User: What chemical problem does this site on the Knr4/Smi1-like domain-containing protein from Actinomycetes pose for an antibody?

Model: It places an acidic helix near a loop bearing two arginines, with leucine, phenylalanine and tryptophan side chains close by. A binder must accommodate both signs of charge, and pay for stripping water from any charged group it covers. Every structure and binding effect described here is inferred by computation, not observed in an experiment.

User: The target sequence is: MLAVSWRDVVLAVLPSATLAGGASAQAVAAAGERLGAALPEDLAELLRDTGGVRGRDGVAVVWPVERIVRDNLELRADAPSGALLFFGGGDTELVGCVPTDPSCGIVAWQRRTGERRTVATDLADYVTRALAGQNRG

The starting antibody Fv is: VH: QVQLVQSGAEVKKPGASVKVSCKGSGYTFTYHIMHWVRQAPGQRLEWIGEIDPASGDTKYNQKFKGRVTLTVDISASTAYMELSSLRSEDTAVYYCARNMYQPILGIWGQGTLVTVSS VL: DVVMTQSPLSLPVTPGEPASISCRSSQSLVNSNGNNMLNWYLQKPGQSPQLLIYGASNRASGVPDRFSGSGSGTDFTLKISRVEAEDVGVYYCMQNLHWPYTFGQGTKVEIK

A model of the two together, with the target as the first chain:
């Protein structure tokens, strides 16, 4: 049967998306070791397939693995007990998941207030929604 | 390591303005809201306002609206608080404080004493 | 503005004994996620405030476990199980749910 890659998913929604070469399996595994737990399987697959996902204006939908490691380690140093793994977002909100509870879906975390809301059911839904919002004009 | 270093003490006359700087280091400056808080001698802490360095968006305590301006220089990783039309009751130590991962003022500058006297 | 009221305002203590500080808010401090947006700070003489407790009950990094926070909604308590000489200073509660953020009057803890 035909296997659908994350590159295929992204380019089907936004043909103009910019994708880099995928992260090596070693880089993804090293990220998990530095973060103290393996990355969720769907995120790891996305990073191996795409190396990160950028939309039309260079807006990061999913960060490269190196940024995921650095930014999560920085945020953890501030927070005594972080449950979220961040992999996207920008100026006003960070986007992530709760690796220990996938039923939370994909959450947007408001940097100013600390409040969070569910924005997608899973990573594929999030990537699709984020890129579809950029498919204009 | 995370540090906030503020500019030195200021002595001003009533009616003047003061601009206090707060340089952040050891973290990604644009990821964290910067707050300003003051403490007049022997008084409680008083929140002045906040600025999101990424967007420049601000929120002010209405007590200071019209007299306070918060700005950032992202390239210098520095936040500024300018207070105009100074009065003697503005004599206080002024602090910058960065929010943590959550909107909690966990990292504080050393404070800047502003003295307003004729 | 949300009014934060601390009690007592002055708390002389004997080293080794427990201490308790009350904080009440004029409005609920529960946010949309069910979290209490109430923090406790200690300002030691001549120093900047330092965070002790956030979210009503979570100890900040490096804070000794003799400090604990409790409460919900509008009533909150900070406890020190055994006061040490280094715990002297002014303790403030602070709400960070409603703009403008506001602090209590402070509770001065001192050795008697």
């Amino acid at each position: 049967m035909l296997a659908v890659s994350w590159r295929d998913v992204v380019l089907a929604v936004l043909p103009s998306a910019t994708l880099a070469g995928g992260a090596s399996a070693q880089a993804v595994a090293a990220a998990g070791e530095r973060l103290g737990a393996a990355l969720p399987e769907d995120l790891a697959e996305l990073l191996r397939d795409t190396g990160g996902v950028r939309g039309r204006d260079g807006v990061a939908v999913v960060w490269p693995v190196e940024r995921i490691v650095r930014d999560n380690l920085e945020l953890r140093a501030d927070a005594p007990s972080g449950a979220l793994l961040f992999f996207g977002g920008g100026d006003t909100e960070l986007v992530g998941c709760v690796p220990t509870d996938p039923s939370c879906g994909i959450v947007a975390w408001q940097r100013r207030t600390g409040e969070r809301r569910t924005v997608a059911t899973d990573l594929a839904d999030y990537v699709t929604r984020a890129l579809a919002g950029q498919n204009r004009g | 390591q995370v540090q906030l270093v503020q500019s030195g003490a200021e002595v001003k006359k009533p009616g003047a303005s003061v601009k206090v700087s707060c340089k952040g280091s050891g973290y990604t400056f644009t990821y964290h809201i910067m707050h300003w808080v003051r403490q007049a001698p022997g008084q409680r802490l008083e929140w002045i306002g906040e600025i999101d360095p990424a967007s420049g968006d601000t929120k002010y305590n209405q007590k200071f609206k019209g007299r306070v301006t918060l700005t950032v220089d992202i390239s210098a990783s520095t936040a500024y608080m300018e207070l105009s039309s100074l009065r003697s009751e503005d004599t206080a130590v002024y602090y910058c404080a960065r929010n943590m991962y959550q909107p909690i003022l966990g990292i504080w500058g050393q404070g800047t004493l502003v003295t307003v006297s004729s | 503005d949300v009014v934060m009221t601390q009690s007592p305002l002055s708390l002389p203590v004997t080293p080794g004994e427990p201490a308790s500080i009350s904080c009440r808010s004029s409005q609920s401090l529960v946010n949309s996620n069910g979290n209490n947006m109430l923090n406790w700070y200690l300002q030691k003489p001549g120093q900047s405030p330092q965070l002790l407790i956030y979210g009503a009950s979570n100890r900040a990094s490096g804070v000794p476990d003799r400090f604990s926070g409790s409460g919900s909604g509008t009533d909150f308590t900070l406890k020190i199980s055994r006061v040490e000489a280094e715990d002297v200073g002014v303790y403030y509660c602070m709400q960070n749910l409603h703009w403008p953020y506001t602090f209590g009057q402070g509770t001065k803890v001192e050795i008697k």

Numbering runs sequentially along each chain, with no antibody scheme, and each variant is built on the best design so far, the baseline. What does heavy K59->Q do?

Model: Heavy K59, in CDR-H2, only grazes target R112. The edit is predicted to be severely damaging, so the lysine stays. The variant has no reliable modelled pose, and such a faint original contact does not explain the size of the loss.

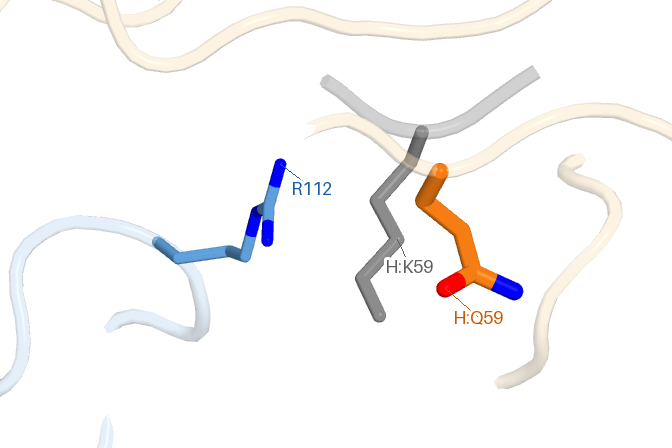
Heavy K59->Q beside target R112, with the old side chain in gray, the new one in orange and the target in blue. Throughout, dashed lines are the polar contacts of just the one model drawn; the description keeps to bonds found in a majority of the models.

User: What about heavy R98->V, in CDR-H3?

Model: Heavy R98 forms a salt bridge with target D78. Valine is predicted to be highly damaging, and the baseline is unchanged. The model cannot place this variant with confidence. A short hydrocarbon cannot pair with a carboxylate, so the edit probably removes an anchor on the acidic helix.

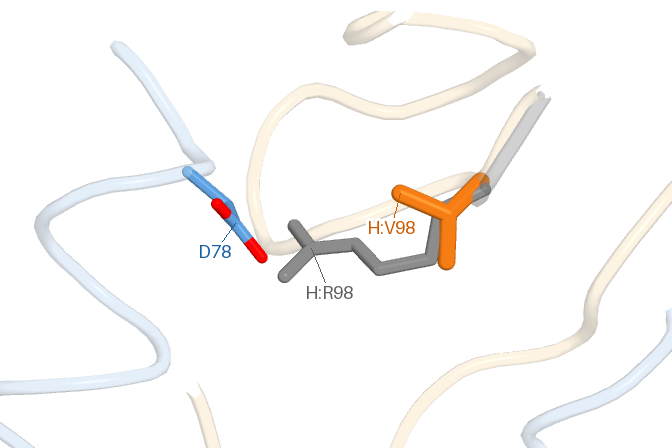
Heavy R98->V, laid onto the baseline pose, with target D78.

User: And heavy Y31->L, in CDR-H1?

Model: Heavy Y31 lies against target D71 and hydrogen-bonds to it, while its backbone bonds to target R111. This edit is predicted to be advantageous and enters the baseline. Leucine keeps the backbone bond and rests along target D71, E74 and L75, and neighbouring heavy H32 gains a hydrogen bond to target E74. A broader fit along the helix seems worth more than the tyrosine's hydrogen bond, for which water competes.

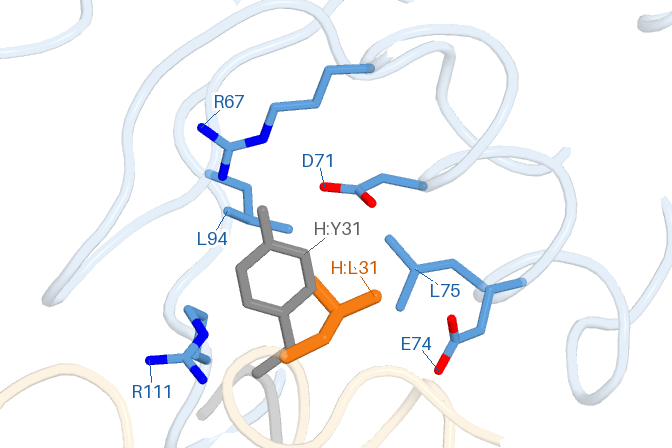
Heavy Y31->L with target D71, E74, L75 and R111.

User: How do heavy M100->Y and P103->Q fare together?

Model: Both sit in CDR-H3, where heavy M100 leans on target D78 and heavy P103 on target R112 and T113. The pair is predicted to be strongly damaging and is dropped. No dependable pose emerges. Tyrosine adds bulk and losing proline loosens the backbone, so either could upset the loop.

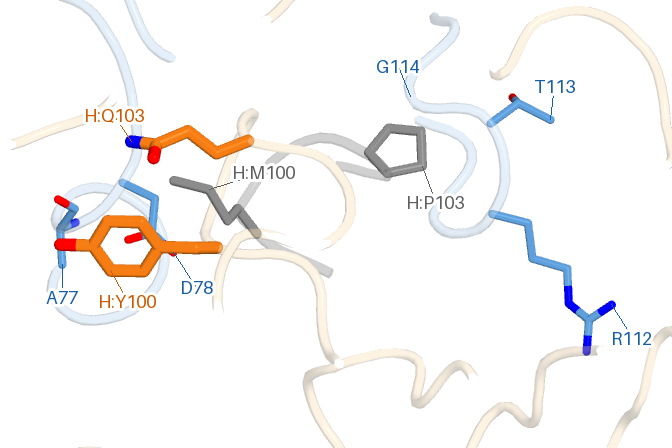
Heavy M100->Y and P103->Q, overlaid on the baseline pose, with target D78, R112 and T113.

User: What if heavy K59->Y is paired with heavy P103->H?

Model: The lysine brushes target R112, and the proline sits against target R112 and T113. This variant is predicted to be very damaging, so both original residues remain. Its binding geometry is uncertain. Since replacing heavy K59 can be costly by itself, the loss cannot be pinned on the proline.

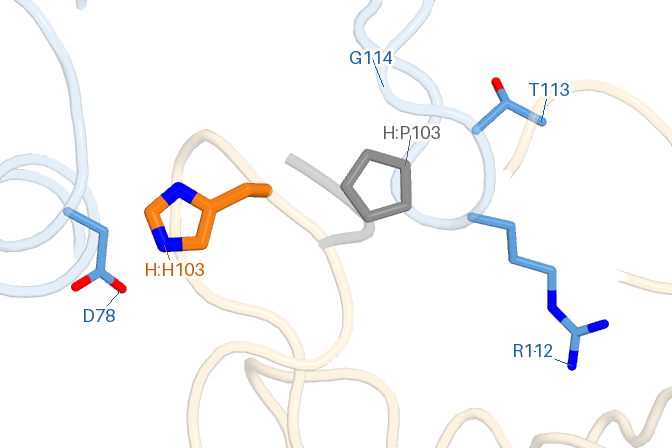
Heavy P103->H, laid onto the baseline pose, near target R112, T113 and G114.

User: What happens with heavy I51->W, in CDR-H2?

Model: Heavy I51 makes only marginal contact with target R112. Tryptophan is predicted to be damaging and is not kept. It finds no lasting contact with the target. Its bulk might disturb the flanking heavy E50 and D52, which pair with the target arginines, but the contacts do not show this.

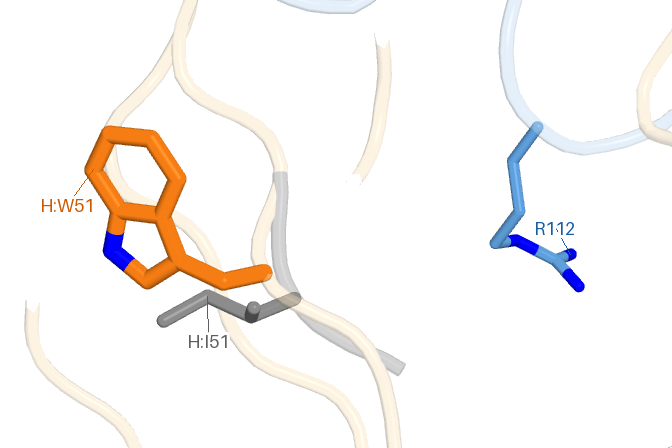
Heavy I51->W with target R112.

User: How about heavy I33->F with light W99->D?

Model: Heavy I33 in CDR-H1 and light W99 in CDR-L3 both press against target R112. The combination is predicted to be advantageous, and both edits carry forward. Heavy F33 spans target R111 and R112, while light D99 has no stable target contact. Heavy K59 now lies against target R112 despite their like charges, and heavy D57 loses its backbone bond to that arginine. Aromatic faces suit arginine's flat, charged group, which may explain the gain, though neither edit is tested alone.

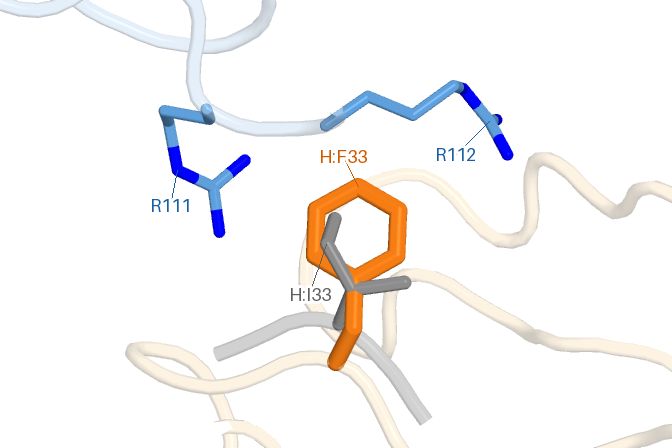
Heavy I33->F with target R111 and R112.

User: What do heavy L31->Y and M100->T do together?

Model: In this baseline, heavy L31 covers target E74 and L75, and heavy M100 touches target D78. The variant is predicted to be damaging, leaving the baseline as it is. Tyrosine hydrogen-bonds to target R67, R70 and D71, and threonine still meets target D78. Those extra bonds may not repay the lost leucine packing. That agrees with the earlier comparison at heavy position 31, although threonine may share the blame.

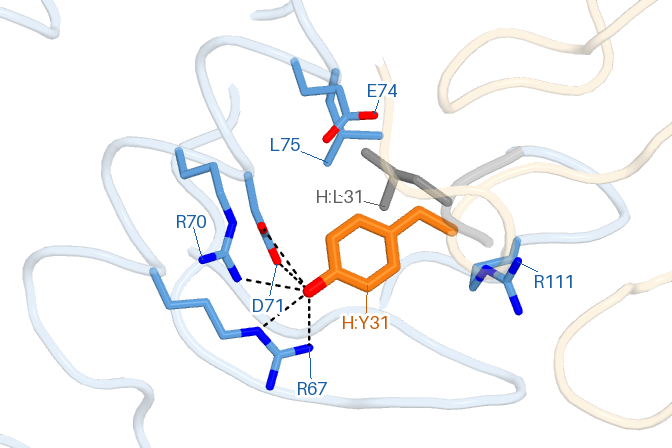
Heavy L31->Y with target R67, R70, D71, E74 and L75.

User: And heavy H32->F by itself?

Model: This CDR-H1 histidine hydrogen-bonds to target E74. Phenylalanine is predicted to be advantageous, and it joins the baseline. The ring lies across target E74 and L75, and light N33 picks up contact with target R116. The likely benefit is cover for the helix's nonpolar surface, since even glutamate has a hydrocarbon stem.

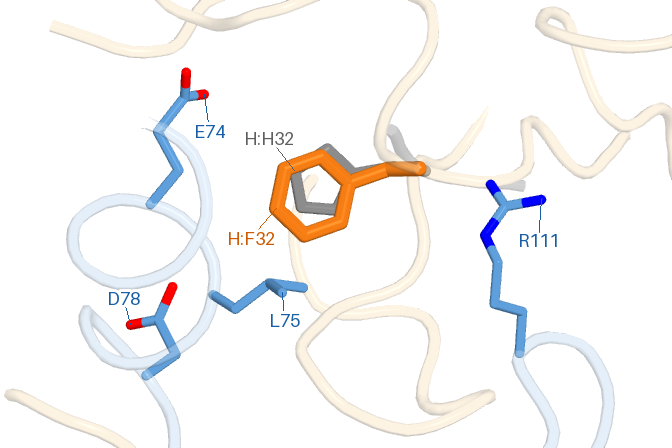
Heavy H32->F with target E74, L75 and D78.

User: What comes of heavy N99->Q with heavy I104->A?

Model: Within CDR-H3, heavy N99 scarcely reaches target R111, and heavy I104 has no persistent target contact. Together the edits are predicted to be advantageous, and both are kept. Glutamine, one carbon longer, hydrogen-bonds to the backbone of target R111 and R112, while alanine stays clear.

The loop also resettles. Heavy Y101 gains a backbone bond to target W109 and leaves target A79, heavy Q102 meets target W109, and heavy P103 trades target R112 for G114. Glutamine's reach is a plausible cause, but the smaller alanine could also help the loop shift.

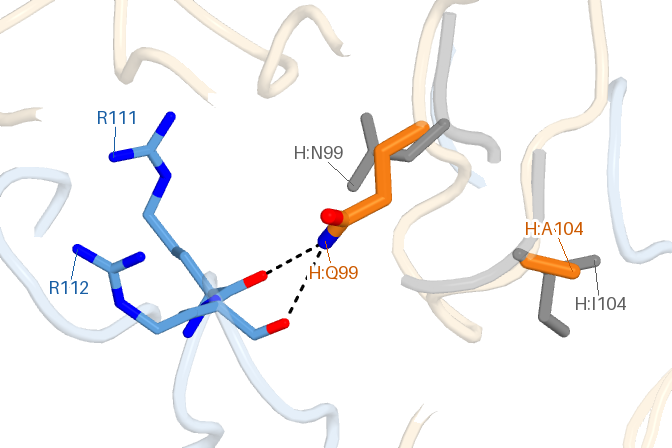
Heavy N99->Q and I104->A with target R111 and R112.

User: What is the effect of heavy Y101->W?

Model: Heavy Y101 nestles against target L75, F86 and W109, with a backbone bond to the last. Tryptophan is predicted to be tolerated, with no clear gain, so tyrosine stays. The larger ring contacts target L75, S81, L84 and F86, and the residue bonds to the backbone of target L75 and A79. However, heavy Q102 loses target W109, and light S61 loses a bond to the backbone of target A77. Gains and losses appear to cancel.

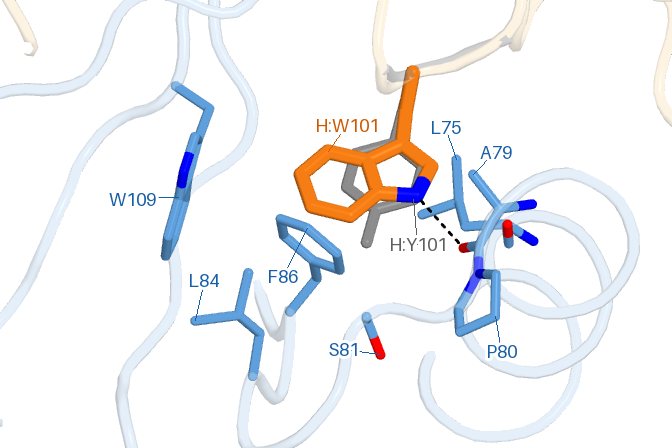
Heavy Y101->W among target L75, A79, S81, L84, F86 and W109.

User: And heavy F33->D?

Model: Heavy F33 lies over target R111 and R112. Aspartate is predicted to be severely damaging, and the ring is retained. The acid forms salt bridges with both arginines, and heavy D57 regains its backbone bond, but heavy T30 loses its backbone bond to target R111 and heavy Q99 its bond to the backbone of target R112. Heavy E50, D52 and D57 already pair with these arginines, so another acid probably crowds negative charge while giving up packing.

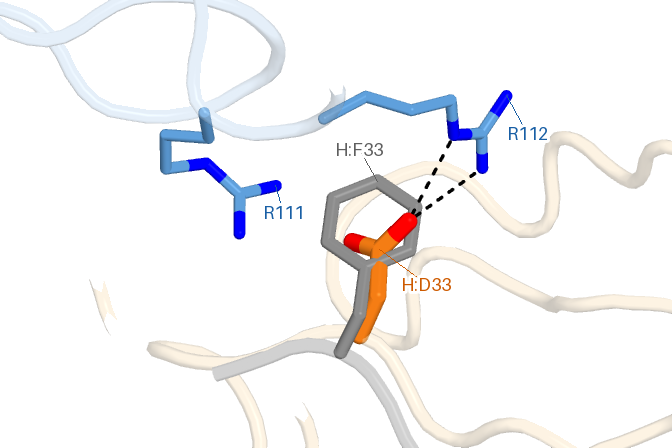
Heavy F33->D with target R111 and R112.

User: How does heavy Q99->D do alongside heavy M100->H?

Model: The glutamine bonds to the backbone of target R111 and R112, and the methionine rests on target D78. These edits are predicted to be damaging, and neither is adopted. Aspartate holds no consistent contact, histidine moves to target L75, and heavy Y101's backbone bond and heavy Q102's contact with target W109 disappear. Aspartate is shorter and lacks glutamine's hydrogen-bond donor, a likely cost that cannot be separated from the histidine's effect.

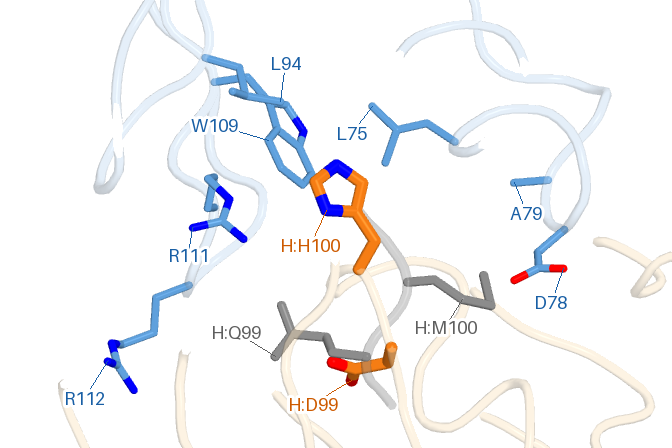
Heavy Q99->D and M100->H with target L75, D78, W109, R111 and R112.

User: What about heavy F32->R with heavy M100->G?

Model: Heavy F32 covers target E74 and L75, while heavy M100 meets target D78. The pair is predicted to be tolerated, about level with the baseline, which stands. Arginine keeps contact with target L75, bonds to the backbone of target E74 and forms a salt bridge with target D78, which glycine hardly reaches. Heavy Y101 gains target D78, A79 and P80, while CDR-H3 loses contacts with target W109 and G114. Arginine's long stem and charge may offset those losses.

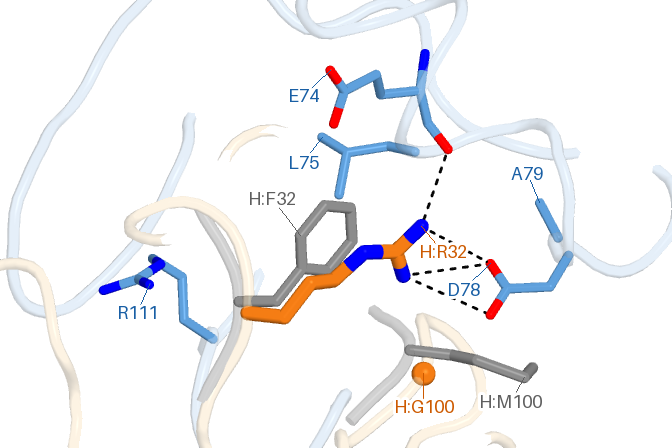
Heavy F32->R and M100->G with target E74, L75, D78 and A79.

User: What does heavy D57->S change?

Model: This CDR-H2 aspartate makes a salt bridge with target R112. Serine is predicted to be essentially neutral, so the baseline keeps aspartate. The serine has no sustained target contact, but light Y101 gains a hydrogen bond to target R112. That bond and the remaining heavy E50 may make this salt bridge dispensable.

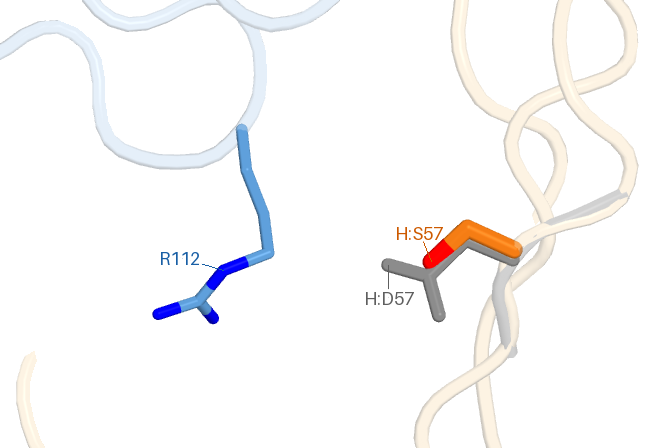
Heavy D57->S with target R112.

User: And heavy T30->Y with light Y54->F?

Model: Heavy T30, in CDR-H1, bonds through its backbone to target R111, and light Y54, in the framework, touches target A79. The variant is predicted to be damaging and is set aside. Heavy Y30 keeps the backbone bond and adds a hydrogen bond to target R70, while light F54 only skims target A79. Heavy L31 loses target L75, and light S61 its bond to target A77. The fit along the helix seems to loosen, through either edit or both.

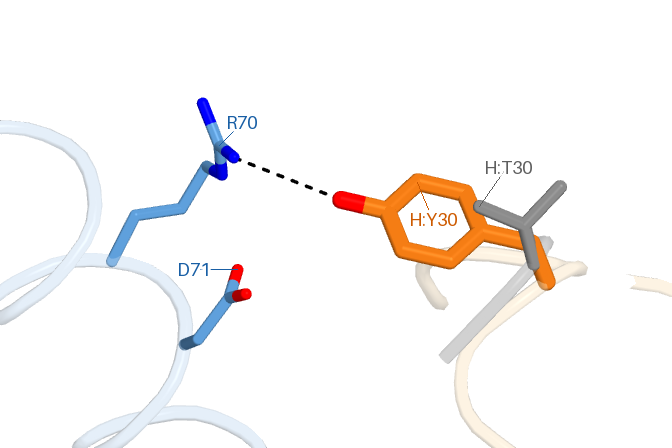
Heavy T30->Y with target R70 and D71.

User: Which design is best overall?

Model: It carries heavy Y31->L, H32->F, I33->F, N99->Q and I104->A, plus light W99->D. It is predicted to be far better than the start, with a confidently modelled interface. Its sequence is: VH: QVQLVQSGAEVKKPGASVKVSCKGSGYTFTLFFMHWVRQAPGQRLEWIGEIDPASGDTKYNQKFKGRVTLTVDISASTAYMELSSLRSEDTAVYYCARQMYQPALGIWGQGTLVTVSS VL: DVVMTQSPLSLPVTPGEPASISCRSSQSLVNSNGNNMLNWYLQKPGQSPQLLIYGASNRASGVPDRFSGSGSGTDFTLKISRVEAEDVGVYYCMQNLHDPYTFGQGTKVEIK

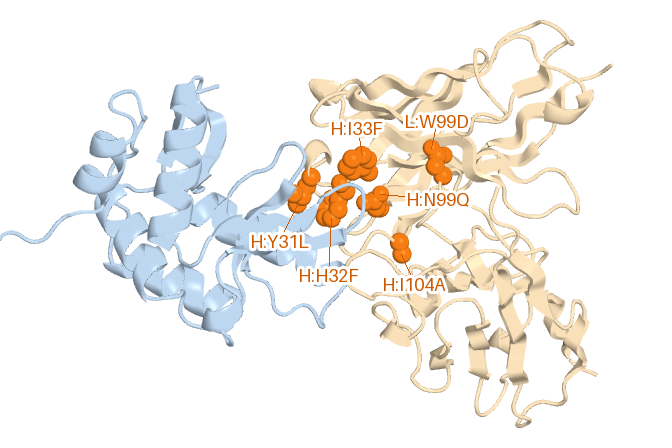
The whole final complex, with the target in pale blue, the binder in pale orange and side chains that differ from the start as orange spheres.

User: What does this target want from a binder?

Model: Along the helix, the predictions favor side chains that cover target E74 and L75, such as heavy L31 and F32, with heavy R98 pairing with target D78. At target R111 and R112, they favor an aromatic heavy F33 alongside the acids heavy E50 and D52, and probably heavy Q99 as a donor long enough to reach the target backbone. Target L75 and F86 accept tyrosine or tryptophan at heavy position 101, while light N31, S32 and N33 hold the edge at target E115 and R116.

The predictions disfavor an acid at heavy position 33, tyrosine at heavy 31, tryptophan at heavy 51, and the tested replacements of heavy R98 and K59. Heavy D57 can give way to serine. Heavy M100 and P103 change only in paired edits, so their needs are less certain. Above all, avoid adding hydrogen bonds or salt bridges at the expense of close packing and existing backbone bonds.